Student: The target is a CdiI immunity protein domain-containing protein from Enterobacteriaceae.

Target sequence: MINKFLDHLMAAYFNQDYDLFGETIEEVMEEYLKCEGPEHAKGLIEDCNNFINRNEDVELEFLNLYRFDFDPSLWGITAKQFLTMISAQACRYLDAEK

Starting nanobody: QVQLVETGGGLVQPGGSLKLSCAASGSTSSIVEMGWYRQAPGKQRELVATMFENFPRISEDSVKGRFTISRDNAKNTVYLQMNSLKPEDTAVYYCNAVVRTDDFESYWGQGTQVTVSS

Backbone model:
Amino acid sequence: MINKFLDHLMAAYFNQDYDLFGETIEEVMEEYLKCEGPEHAKGLIEDCNNFINRNEDVELEFLNLYRFDFDPSLWGITAKQFLTMISAQACRYLDAEK
Amino acid sequence: QVQLVETGGGLVQPGGSLKLSCAASGSTSSIVEMGWYRQAPGKQRELVATMFENFPRISEDSVKGRFTISRDNAKNTVYLQMNSLKPEDTAVYYCNAVVRTDDFESYWGQGTQVTVSS
Repeated sequence: MINKFLDHLMAAYFNQDYDLFGETIEEVMEEYLKCEGPEHAKGLIEDCNNFINRNEDVELEFLNLYRFDFDPSLWGITAKQFLTMISAQACRYLDAEK
Repeated sequence: QVQLVETGGGLVQPGGSLKLSCAASGSTSSIVEMGWYRQAPGKQRELVATMFENFPRISEDSVKGRFTISRDNAKNTVYLQMNSLKPEDTAVYYCNAVVRTDDFESYWGQGTQVTVSS
């Protein structure tokens, strides 16, 4: 139940086959937002924000939960940067949909 | 609260260049990302480029190699350098900023017109 939307994103879109949806984080997120829509975007933003705010070691906790799905260090960023980046993109998506 | 002001738009001939500026004011330390969108008449607004912290990205394939996004040292102004302009680049260009405080919010500028015509 905790991180429901983030868990779904990581498992379904950023898993080991993530290149099916795009070559970049931005491209994968574009497909996710298109397919899942505004309610998932809102839930994802909330999950990411809570994840960042509630964990003393965001990097360790992200690794513990998602290391088999996606490793942000392969893209030259931290887990906190990744979570912030995808939340910013979802926020822009929600503004465009209104 | 964040306010965005775009400048630098105008009329230019094909092959020309323009540099757009977006100056942010207000709670600028809360900005996590700034970017440029464009909207041509009768078309959907499309993402052109983003500056996430210090990571630039050109998101629109048709402008890769021609457009560059950058920012000033204070990190509250972003620039879009547009080279080798084509009539297809004609659009209103909007600045966007995303801030993170208790939640994520985004802000838009008023837009600046870029017209590429002979």

All structures here are modelled, and every effect on binding is computed from them rather than measured.

The first candidate is R100→T in the binder's CDR3. The arginine hydrogen-bonds to target N49 and N53 and rests against I52. What happens?

Tutor: Computed binding drops sharply, and no reliable pose emerges. Threonine is probably too short to reach those asparagines. The starting design remains our reference, the best so far.

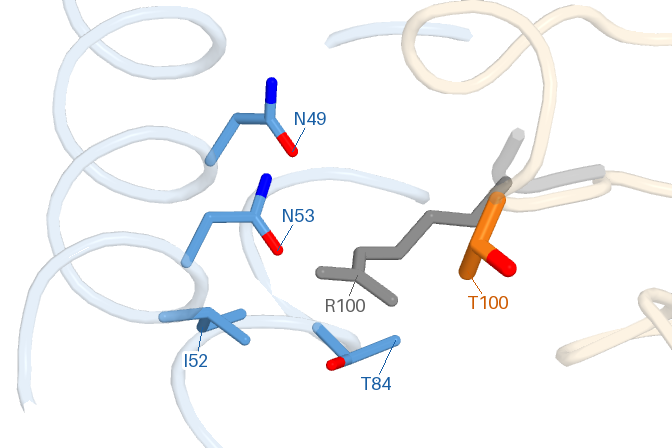
Binder change R100→T, with the old side chain in gray, the new one in orange and target N49, I52, N53 and T84 in blue. In every panel, a dashed line is a polar contact in that particular model; some don't hold up in repeat predictions, and the text doesn't count them.

Student: What about E53→D in CDR2, where the glutamate hydrogen-bonds to target Q81?

Tutor: It comes out far behind in the prediction, with no convincing placement. The charge is the same, so the bond may depend on glutamate's extra methylene.

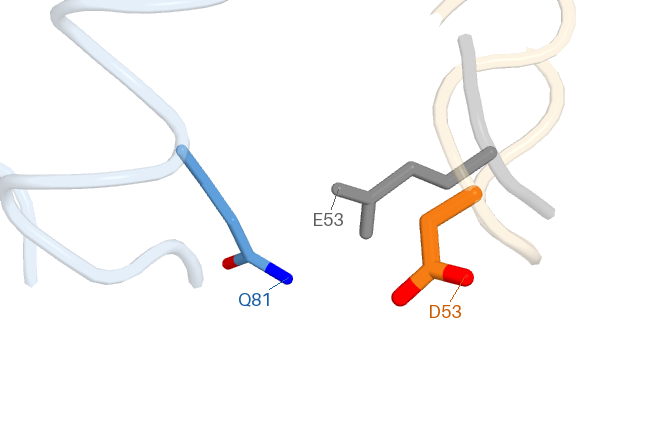
E53→D beside target Q81.

Student: In CDR3, V98 touches target A88, C91 and R92. How does V98→I fare?

Tutor: It is a better predicted binder and becomes the reference. Isoleucine touches A88 and R92 but not C91. Its extra carbon may fill the space better, though the contacts alone don't explain the gain.

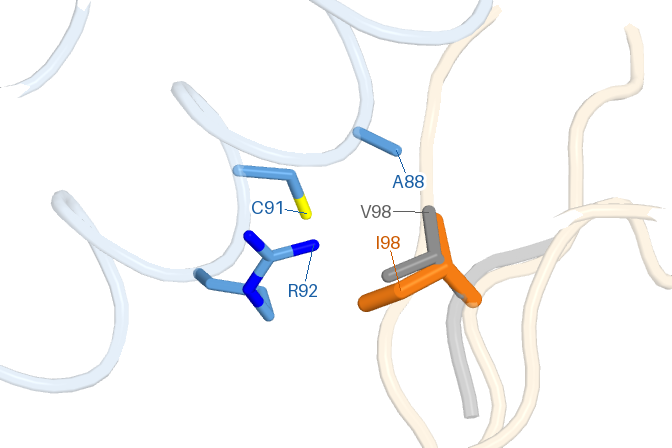
V98→I with target A88, C91 and R92.

Student: F52→N replaces a CDR2 ring that lies against target Q81, T84 and M85. What follows?

Tutor: Computed binding goes down. Asparagine hydrogen-bonds to T84 and touches M85, but loses Q81. Binder Y37 and N96 gain contact with target R92, and binder S59 bonds to target E26, apparently without making up for the ring's broad packing.

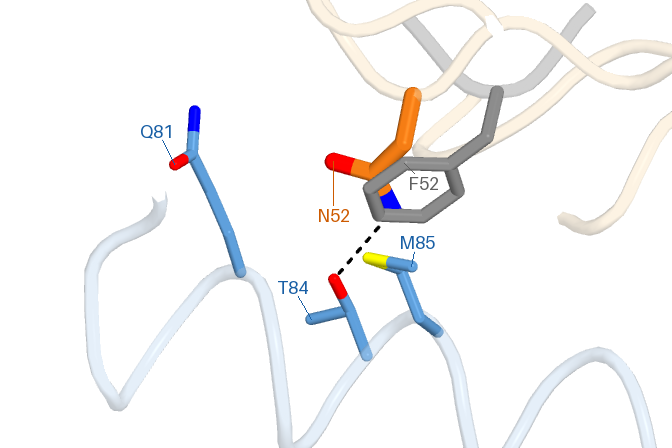
F52→N with target Q81, T84 and M85.

Student: And F104→T? This CDR3 ring sits among target I45, T84, S87 and C91.

Tutor: That candidate is far inferior by the score, and its pose is uncertain. A small polar side chain probably cannot cover this helical surface.

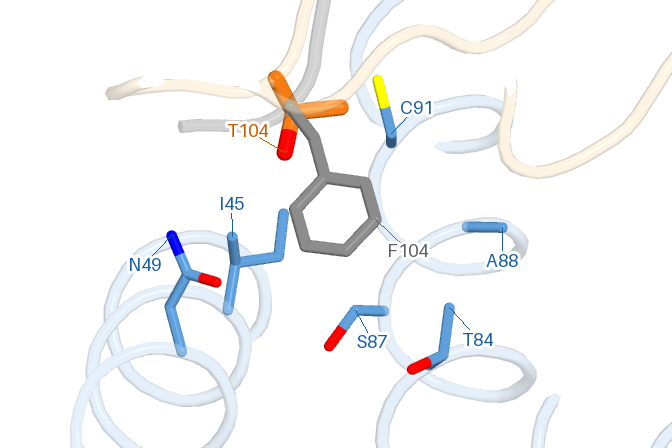
F104→T overlaid on the reference pose, with target I45, T84, S87 and C91.

Student: S106 in CDR3 hydrogen-bonds to target D95. What does S106→Y do?

Tutor: It is predicted to bind much more weakly, with no dependable docking. Tyrosine keeps a hydroxyl, but holds it much farther out on a rigid ring that may not fit.

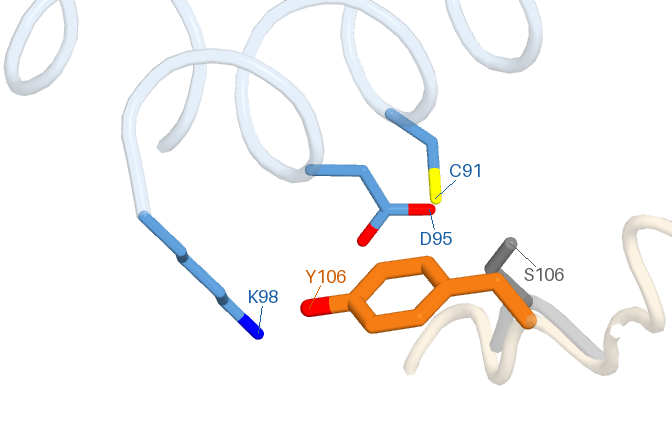
S106→Y overlaid on the reference pose, with target C91, D95 and K98.

Student: Back to the binder ring on target Q81, T84 and M85: how is F52→W?

Tutor: A much poorer predicted binder. No trustworthy pose is found, which suggests that the larger indole exceeds the available room.

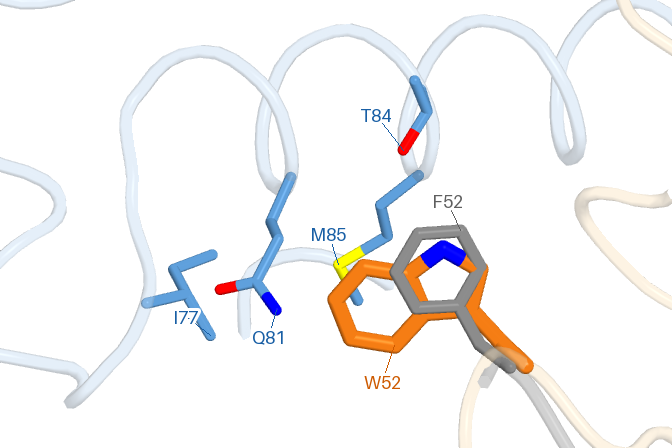
F52→W with target I77, Q81, T84 and M85.

Student: R100→K puts lysine where arginine bonds to target N49 and N53. What is the result?

Tutor: It falls far behind in the prediction and cannot be placed reliably. Positive charge seems insufficient, perhaps because lysine lacks arginine's spread of hydrogen-bond donors.

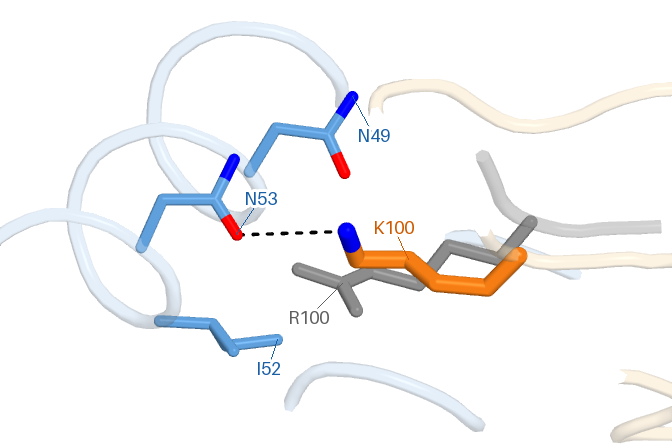
R100→K with target N49, I52 and N53.

Student: What about F52→I, again at the ring covering target Q81, T84 and M85?

Tutor: It is inferior by the score. Isoleucine keeps Q81 and M85 but loses T84. Binder R57 trades packing against target E26 for M85, while binder Y37 and N96 pick up target R92. A branched chain probably matches this patch less well than a flat ring.

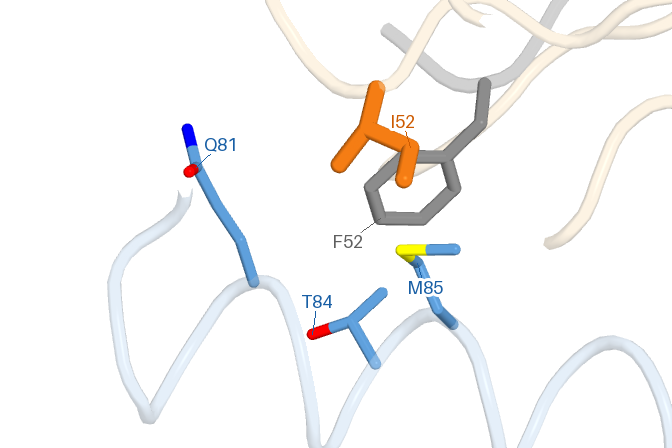
F52→I with target Q81, T84 and M85.

Student: The reference's I98 rests on target A88 and R92. How does I98→T compare?

Tutor: Computed binding falls steeply, leaving no clear pose. Threonine is about the size of the original valine, so its polar hydroxyl is the likely problem.

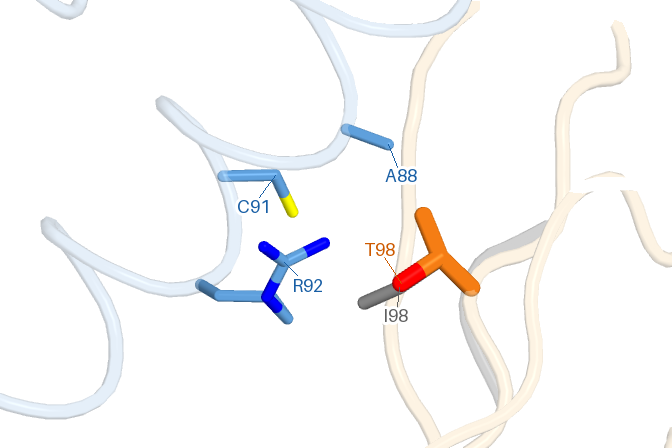
I98→T with target A88, C91 and R92.

Student: And R100→F, replacing the arginine that bonds to target N49 and N53 and touches I52?

Tutor: It is predicted to bind far more weakly. The ring lies against target N49 and I52, but both hydrogen bonds are gone. Packing alone apparently cannot replace them.

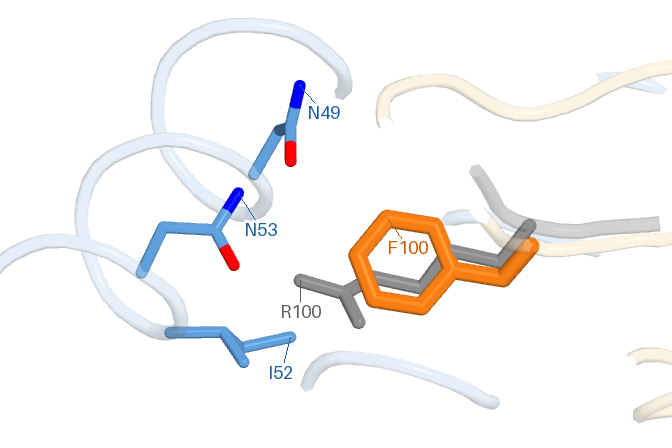
R100→F with target N49, I52 and N53.

Student: D103 in CDR3 only grazes target I45 and N49. What does D103→V give?

Tutor: It comes out ahead in the prediction, joining V98→I in the reference. Valine just brushes N49, and binder F104 loses target C91, so the contacts don't explain this. Removing a charge may suit the loop's shape or surroundings.

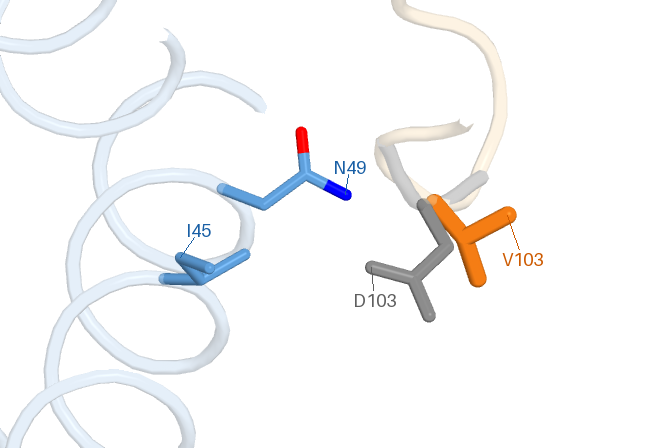
D103→V near target I45 and N49.

Student: E53→Y changes the glutamate bonded to target Q81. How does that go?

Tutor: It is a far poorer predicted binder, without a settled pose. Since aspartate also fares badly, both the carboxylate and its reach may matter.

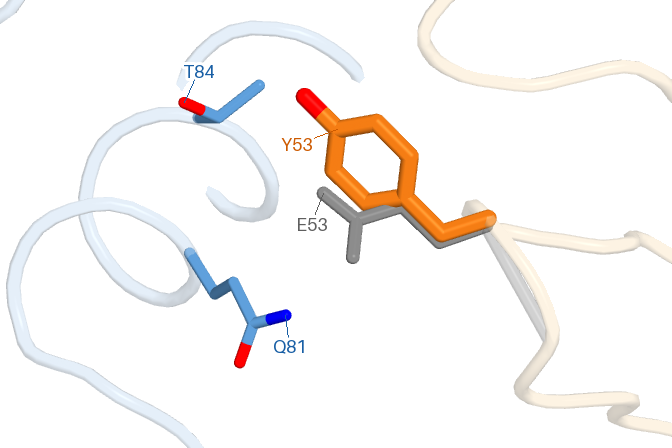
E53→Y with target Q81 and T84.

Student: What happens with F52→L, at the ring contacting target Q81, T84 and M85?

Tutor: Computed binding goes down a long way, although leucine touches the same residues. Elsewhere, binder Y37 bonds to target R92, binder R57 meets target M85, and target C91 passes from binder I98 to F104. None of this explains such a loss, but the ring's flat shape may matter.

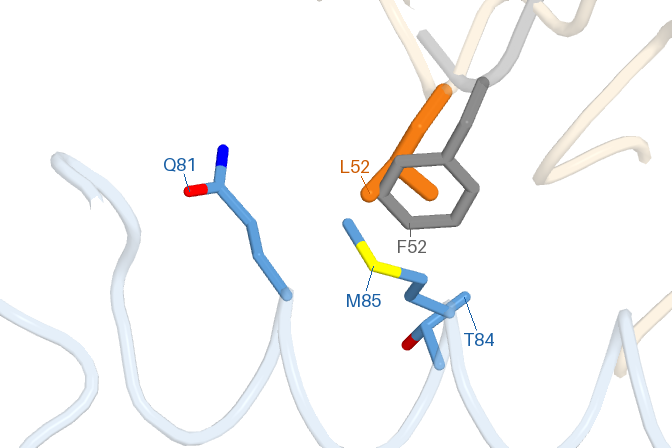
F52→L with target Q81, T84 and M85.

Student: In CDR1, E33 touches target A88 and forms a salt bridge with R92. What about E33→F?

Tutor: By the score it is greatly inferior, and its placement is unreliable. Phenylalanine cannot pair with arginine's charge as glutamate does, which is the likely cost.

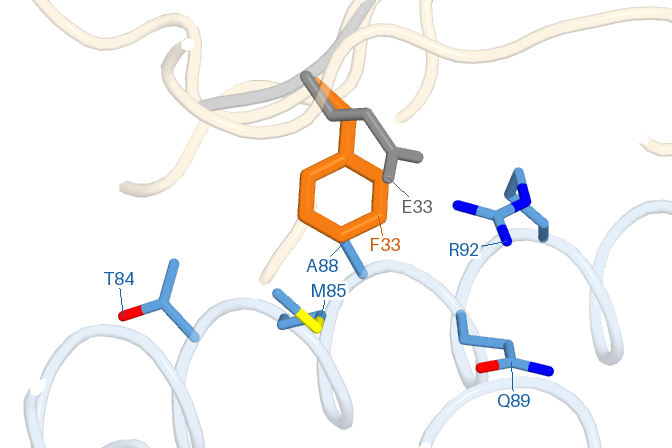
E33→F overlaid on the reference pose, with target A88, Q89 and R92.

Student: S106→M replaces the serine hydrogen-bonded to target D95. Where does it land?

Tutor: It is predicted to bind more tightly and is carried into the reference. Methionine lies against D95, and binder F104 regains target C91. Binder E33 loses target A88, and binder I98 loses target C91 and R92. A flexible chain may settle where tyrosine's rigid ring cannot.

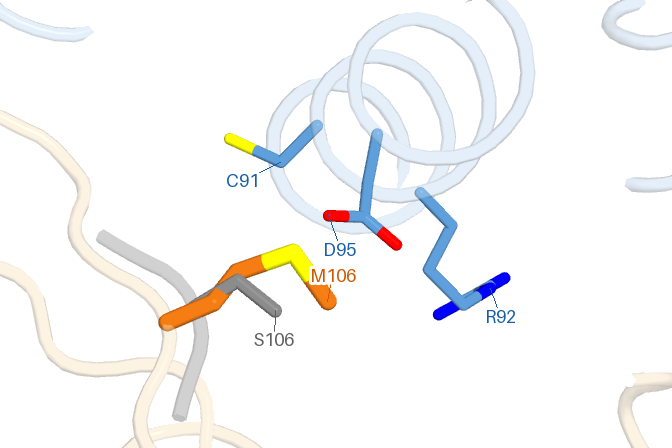
S106→M with target C91, R92 and D95.

Student: Binder I98 now rests on target A88 alone. What does I98→R do?

Tutor: It ends up far behind in the prediction, with no credible pose. A long, positive side chain probably crowds the site and repels target R92.

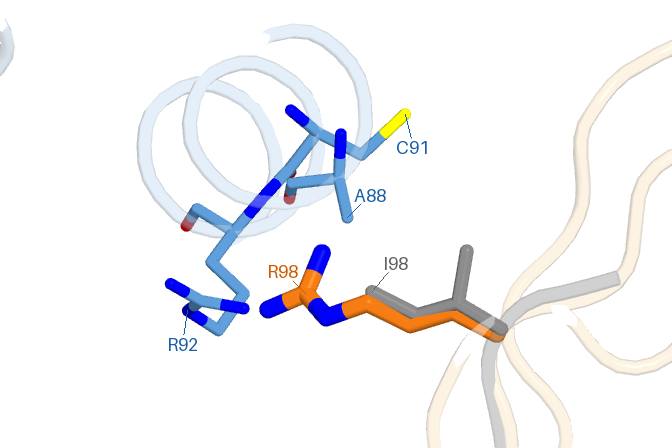
I98→R overlaid on the reference pose, with target A88, C91 and R92.

Student: Which design is best overall?

Tutor: The one combining V98→I, D103→V and S106→M, all in CDR3. It is a far better predicted binder than the start, with a confidently modelled interface.

Final sequence: QVQLVETGGGLVQPGGSLKLSCAASGSTSSIVEMGWYRQAPGKQRELVATMFENFPRISEDSVKGRFTISRDNAKNTVYLQMNSLKPEDTAVYYCNAIVRTDVFEMYWGQGTQVTVSS

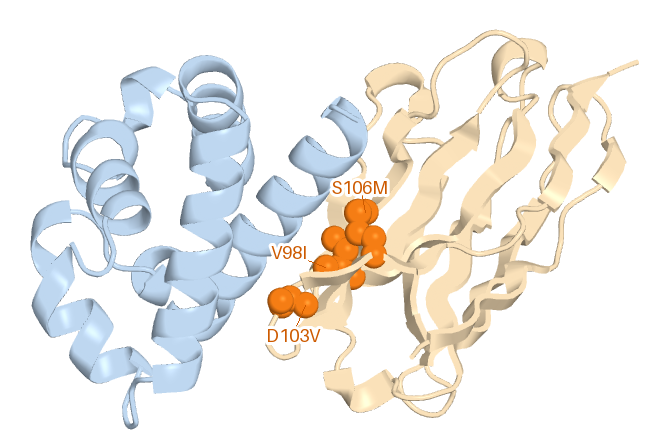
The whole final complex, with the target in pale blue, the binder in pale orange and the changed side chains as orange spheres.

Student: So what does this target want from a binder?

Tutor: The predictions favor two phenylalanines against its helices: binder F52 on target Q81, T84 and M85, and binder F104 on target I45, N49, T84, S87 and C91. Around them, they favor polar side chains with long reach: binder R100 for target N49 and N53, binder E53 for target Q81, and binder E33 for target R92. Binder R57 also forms a salt bridge with target E30 in the final model, though no change tests it.

They also prefer nonpolar side chains at three binder positions: isoleucine at 98 against target A88, valine at 103 on the fringe, and methionine at 106 beside target D95.

In the binder, they disfavor polar or charged residues at 98, threonine at 104, and the aromatic rings tried at 33, 53, 100 and 106. Even close substitutes such as E53→D, R100→K, F52→L and F52→W sharply reduce computed binding, so length and shape seem to matter as much as chemical class.